The target is an HPt domain-containing protein from Desulfovibrionaceae: MDYSENKINTVFIESALIDLVPILIETLSKELTDMEMLLRSGKFADLQELNHSSRGAALTYGFDGYAEILIDVKKAVTNGDIEIAKSLLGQLQNMLGTVEFRSAE

The starting design is a helical minibinder of 89 residues: MEPELVQILAALIRRIIRHELSGSEAASALRLFYRHLAYKYGLTEDEVEEFVRENLENPRVREVAGHARDDYYELFRRARREFRRRRRR

The site is largely helical. Target Leu17, Leu20, Ile23, Leu24 and Tyr61 form a hydrophobic patch beside the stretch from His52 to Thr60, while Glu14, Glu31 and Arg55 offer charged partners. The binder meets this surface with its first two helices and the loop between them.

All structures here, and all gains, losses and ties in binding, are computed estimates rather than measurements. Each round edits the best design so far, called the baseline.

## Round 1: R15Y

With R15Y, predicted binding comes out weaker than for the baseline. In the binder's first helix, Arg15 forms a salt bridge with target Glu14, rests against Thr60 and hydrogen-bonds to its backbone. Tyrosine cannot be placed reliably, but losing the positive charge is a plausible cost. Arg15 stays.

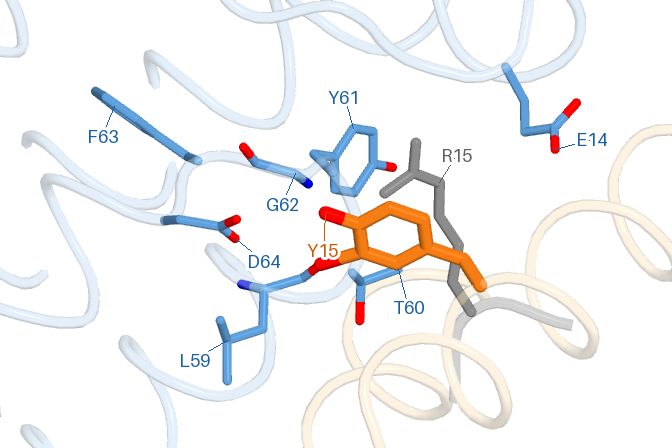
R15Y near target Glu14, Leu59, Thr60 and Tyr61, with the old side chain gray, the new one orange and target residues blue. In every panel, a dashed line is a polar contact in that particular model; the text follows the consensus of the predictions, so the two can differ.

## Round 2: R31M

The R31M variant's computed affinity is about the same as the baseline's. Binder Arg31, in the second helix, pairs with target Glu31, whereas methionine finds no lasting partner. Binder Arg86 takes over the salt bridge, which may offset the loss. The edit is not kept.

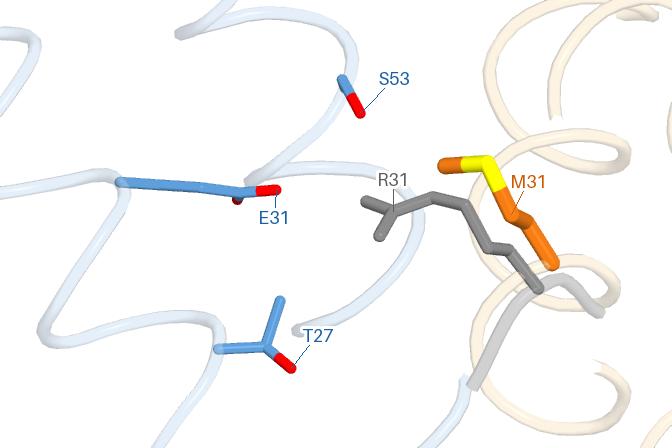
R31M with target Thr27, Glu31 and Ser53.

## Round 3: H36Y

The binder is changed by H36Y, and a large predicted enhancement of binding follows. Both histidine and tyrosine at this second-helix position lie against target Asp19, Leu20 and Ile23. With the partners unchanged, the likely difference is that a larger, less polar ring covers the leucine and isoleucine better. H36Y joins the baseline.

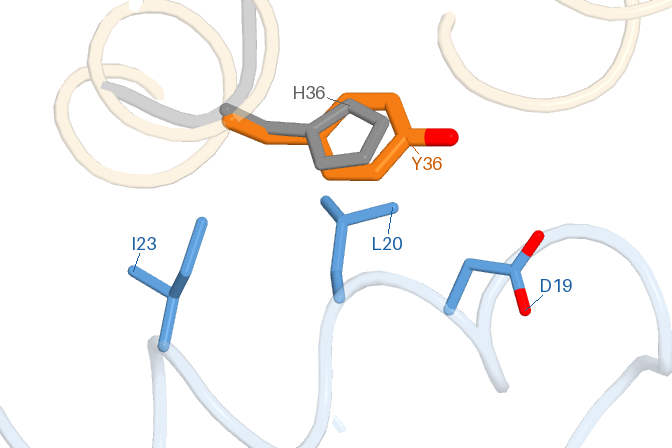
H36Y with target Asp19, Leu20 and Ile23.

## Round 4: L21F

Swapping in L21F is expected to leave a weaker binder. Leu21, in the loop after the binder's first helix, sits against target Gly56 and Leu59. Phenylalanine keeps these and reaches Thr60, but binder Ser24 loses its hydrogen bond to target His52. The bulky ring may displace its neighbours, so an added contact need not be a gain. Leu21 stays.

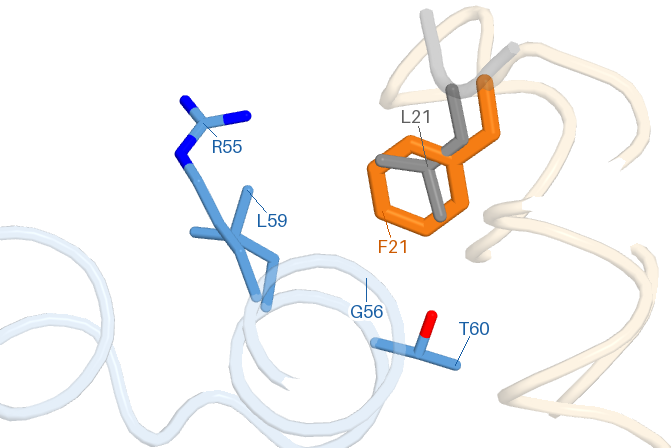
L21F with target Arg55, Gly56, Leu59 and Thr60.

## Round 5: V64A

Given V64A, modelled binding stays about level. Neither valine nor alanine at this position in the binder's fourth helix touches the target consistently. A salt bridge appears between binder Arg85 and target Glu49 without evident benefit, and the baseline stands.

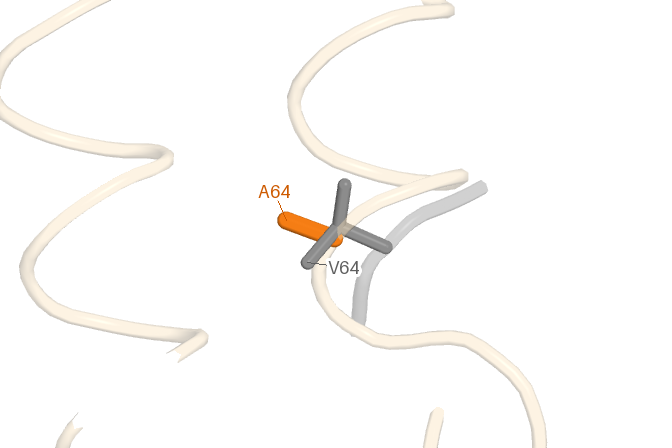
V64A, with no target residue close enough to draw.

## Round 6: A29L

In the A29L variant, the predicted interaction is greatly weakened. Ala29, in the binder's second helix, rests on target Thr60 while its backbone hydrogen-bonds to target Tyr61. Leucine's placement is uncertain, but so close an approach probably leaves no room for it. The edit is dropped.

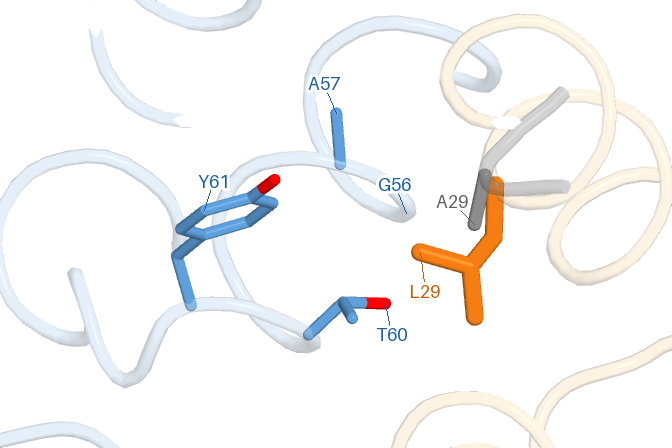
A29L with target Gly56, Ala57, Thr60 and Tyr61.

## Round 7: A29G

With A29G, computed binding comes out stronger than for the baseline. Glycine gives up the packing against target Thr60 but keeps the backbone hydrogen bond to Tyr61. Nearby, binder Leu21 replaces Arg15 against target Thr60, and binder Glu25 replaces His19 against target Leu59. Removing the methyl group may let the helix settle more comfortably. A29G is carried forward.

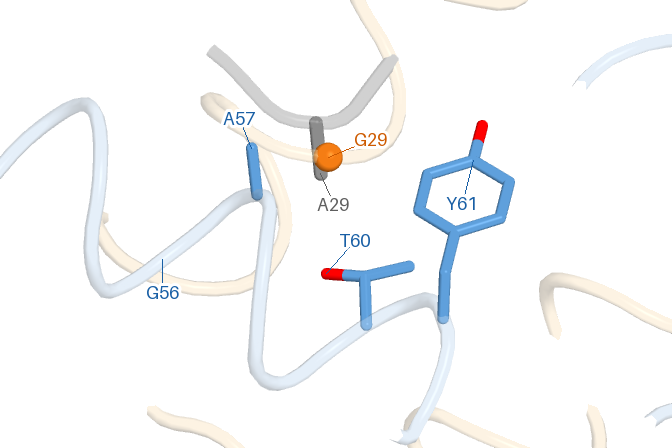
A29G with target Gly56, Ala57, Thr60 and Tyr61.

## Round 8: L32I and A38I

The variant with L32I and A38I has a higher predicted affinity than the baseline. Both edits lie in the binder's second helix. Leu32 nestles among target Ile23, Leu24, Thr27 and Tyr61, and isoleucine, branching nearer the backbone, also reaches Ala57. Binder position 38 has no persistent contact before or after. A better fit at position 32 is plausible, but neither edit is tested alone. Both are kept.

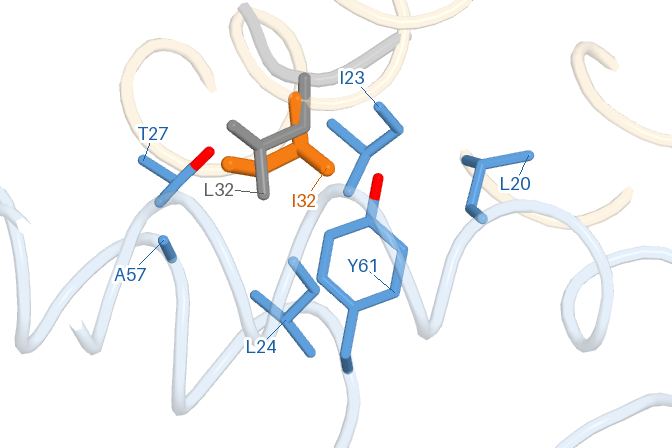
L32I with target Ile23, Leu24, Thr27, Ala57 and Tyr61.

## Round 9: A11V and G29N

The binder is changed by A11V and G29N, and modelled binding is severely impaired. In the first helix, Val11 retains alanine's contact with target Leu17 and adds Glu14. Binder Asn29 presses on target Thr60 and hydrogen-bonds to it, but glycine's backbone bond to Tyr61 is gone. Crowding at position 29 would fit the leucine result, although A11V may share the blame. Neither is kept.

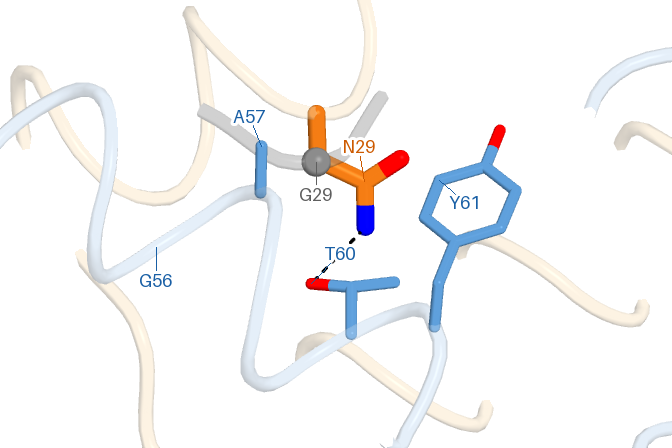
G29N with target Gly56, Ala57, Thr60 and Tyr61.

## Round 10: S24P

Swapping in S24P is predicted to leave an about equally good binder. Binder Ser24 hydrogen-bonds to target His52, which proline only grazes. That bond seems to be worth little, and proline is often tolerated near the start of a helix. The baseline is unchanged.

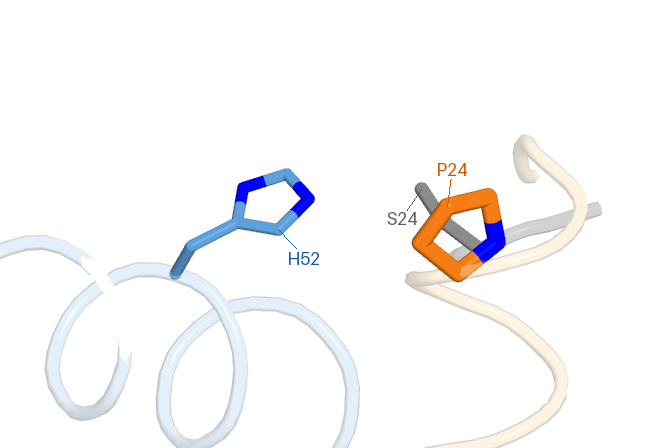
S24P with target His52.

## Round 11: F33L

Given F33L, computed binding holds roughly steady. Phe33, in the binder's second helix, leans on target Leu20, while leucine merely brushes Leu20 and Tyr61. Binder Ala11 gains a contact with target Glu14. The ring appears dispensable, but with no advantage to removing it, Phe33 stays.

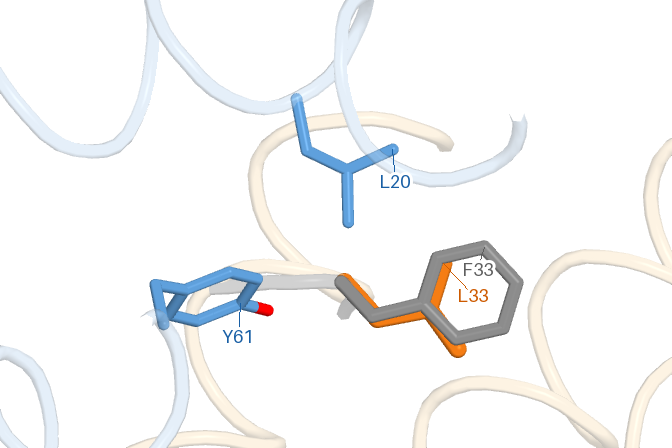
F33L with target Leu20 and Tyr61.

## Round 12: S24P and E25Q

In the variant with S24P and E25Q, the predicted interaction is broadly preserved. Proline again forfeits the bond to target His52. Glu25, in the binder's second helix, forms a salt bridge with target Arg55, touches Gly56 and Leu59, and makes a backbone hydrogen bond to Thr60. Neutral glutamine simply lies against His52 and Gly56.

The first helix also trades polar contacts for packing: binder Arg18 loses its bridge to target Glu14, for example, while binder Ile8 reaches target Ala16. These changes may cancel. Neither edit is kept.

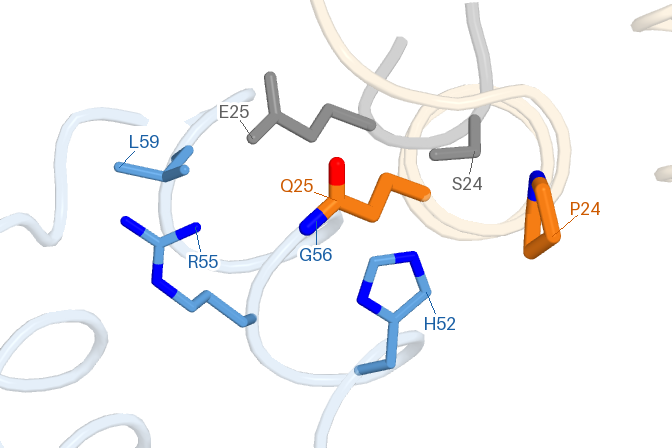
E25Q and S24P with target His52, Arg55, Gly56 and Leu59.

## Round 13: S28A

With S28A, modelled binding comes out about equal to the baseline. Serine and alanine at this second-helix position both fit against target Ser53 and Gly56, suggesting that the hydroxyl adds little in this baseline. Ser28 stays.

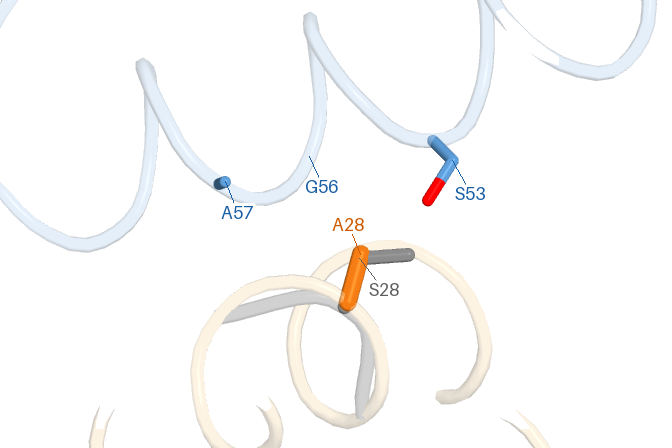
S28A with target Ser53, Gly56 and Ala57.

## Round 14: R88K

The R88K variant's predicted affinity is much the same as the baseline's. The edit conserves a positive charge in the binder's tail, where neither side chain holds a stable contact with the target. It is not kept.

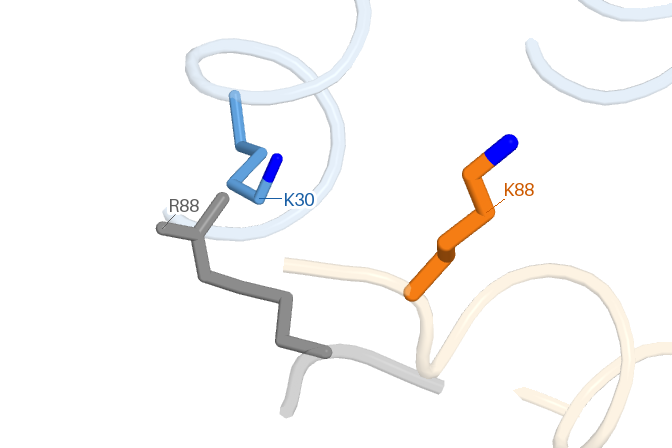
R88K with target Lys30.

## Round 15: E25Q and N58S

The binder is changed by E25Q and N58S, and computed binding is impaired. Binder Gln25 again lies against target His52 and Gly56, giving up glutamate's links to Arg55, Leu59 and Thr60. Binder position 58, in a loop, has no lasting contact either way. The lost salt bridge is a natural suspect, but E25Q is tolerated alongside S24P, so the cause remains open. Both edits are dropped.

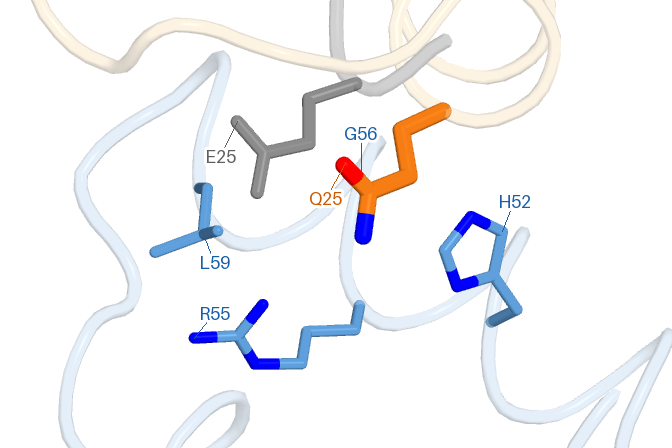
E25Q with target His52, Arg55, Gly56 and Leu59.

## Round 16: L12M

Swapping in L12M is expected to give a weaker binder. Leu12, in the binder's first helix, fits against target Leu17 and Tyr61. Methionine keeps Tyr61 but exchanges Leu17 for Thr60, and among other shifts binder Arg15 loses its hydrogen bond to the Thr60 backbone. The longer, more flexible chain may suit this space less well than branched leucine. Leu12 stays.

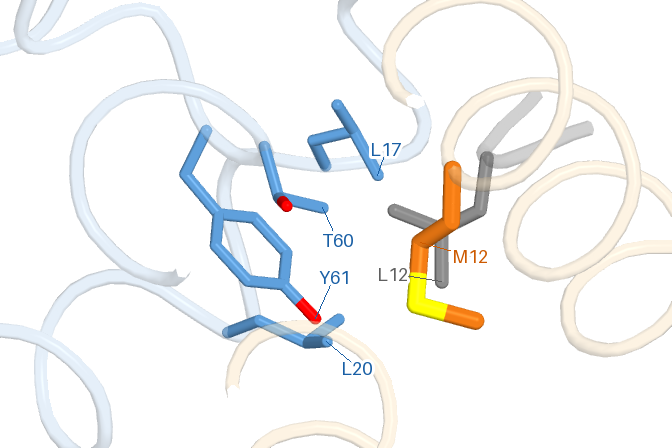
L12M with target Leu17, Leu20, Thr60 and Tyr61.

## Round 17: Y36F

Given Y36F, predicted binding stays about level. Phenylalanine keeps tyrosine's contacts with target Asp19 and Leu20, though not Ile23. Tyrosine's advantage over histidine therefore probably comes from its ring more than its hydroxyl. Tyr36 stays.

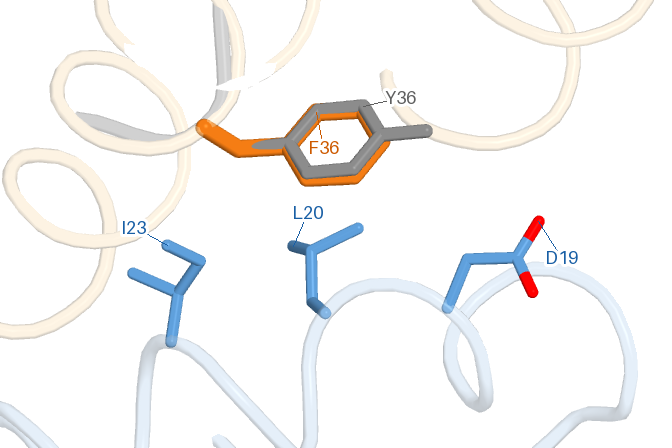
Y36F with target Asp19, Leu20 and Ile23.

## Round 18: R18W

In the R18W variant, the modelled interaction is essentially preserved. Arg18, in the binder's first helix, forms a salt bridge with target Glu14, while tryptophan finds no regular partner. Binder Arg15 also pairs with Glu14, which may make Arg18 redundant. The edit is not kept.

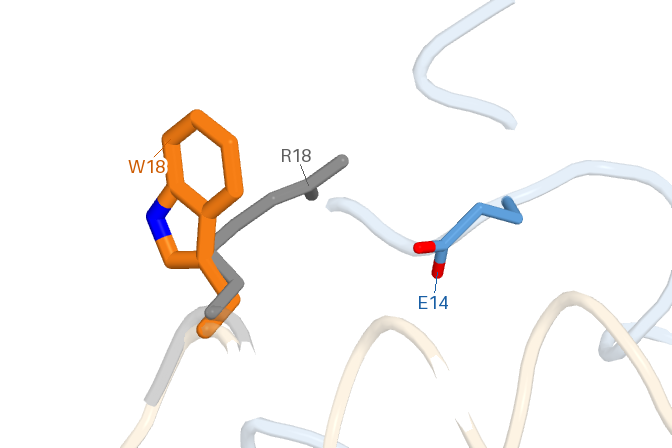
R18W with target Glu14.

## What the target wants

The best design carries A29G, L32I, H36Y and A38I, and is predicted to bind far better than the start: MEPELVQILAALIRRIIRHELSGSEAASGLRIFYRYLIYKYGLTEDEVEEFVRENLENPRVREVAGHARDDYYELFRRARREFRRRRRR

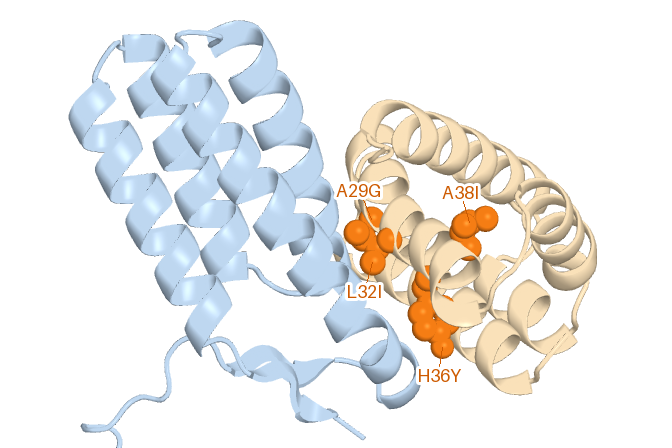
The whole final complex, with the target pale blue, the binder pale orange and side chains that differ from the start as orange spheres.

Along the binder's second helix, the predictions favor tyrosine or phenylalanine at position 36, over target Leu20, and glycine at position 29, where the backbone bonds to target Tyr61. Between them, binder Ile32 fits the hydrophobic patch, though its benefit is seen only together with Ile38.

In the binder's first helix, they favor Leu12 against target Leu17 and Tyr61, and positively charged Arg15 facing target Glu14. Keeping binder Glu25 opposite target Arg55 is prudent, on mixed evidence. The polar side chains at binder positions 18, 24, 28 and 31 each appear replaceable, as does the ring at 33.

Above all, the predictions argue against larger side chains at binder position 29. They also disfavor methionine at 12, tyrosine at 15 and phenylalanine at 21, all positions near target Thr60, where there seems to be little tolerance for extra bulk or a changed shape.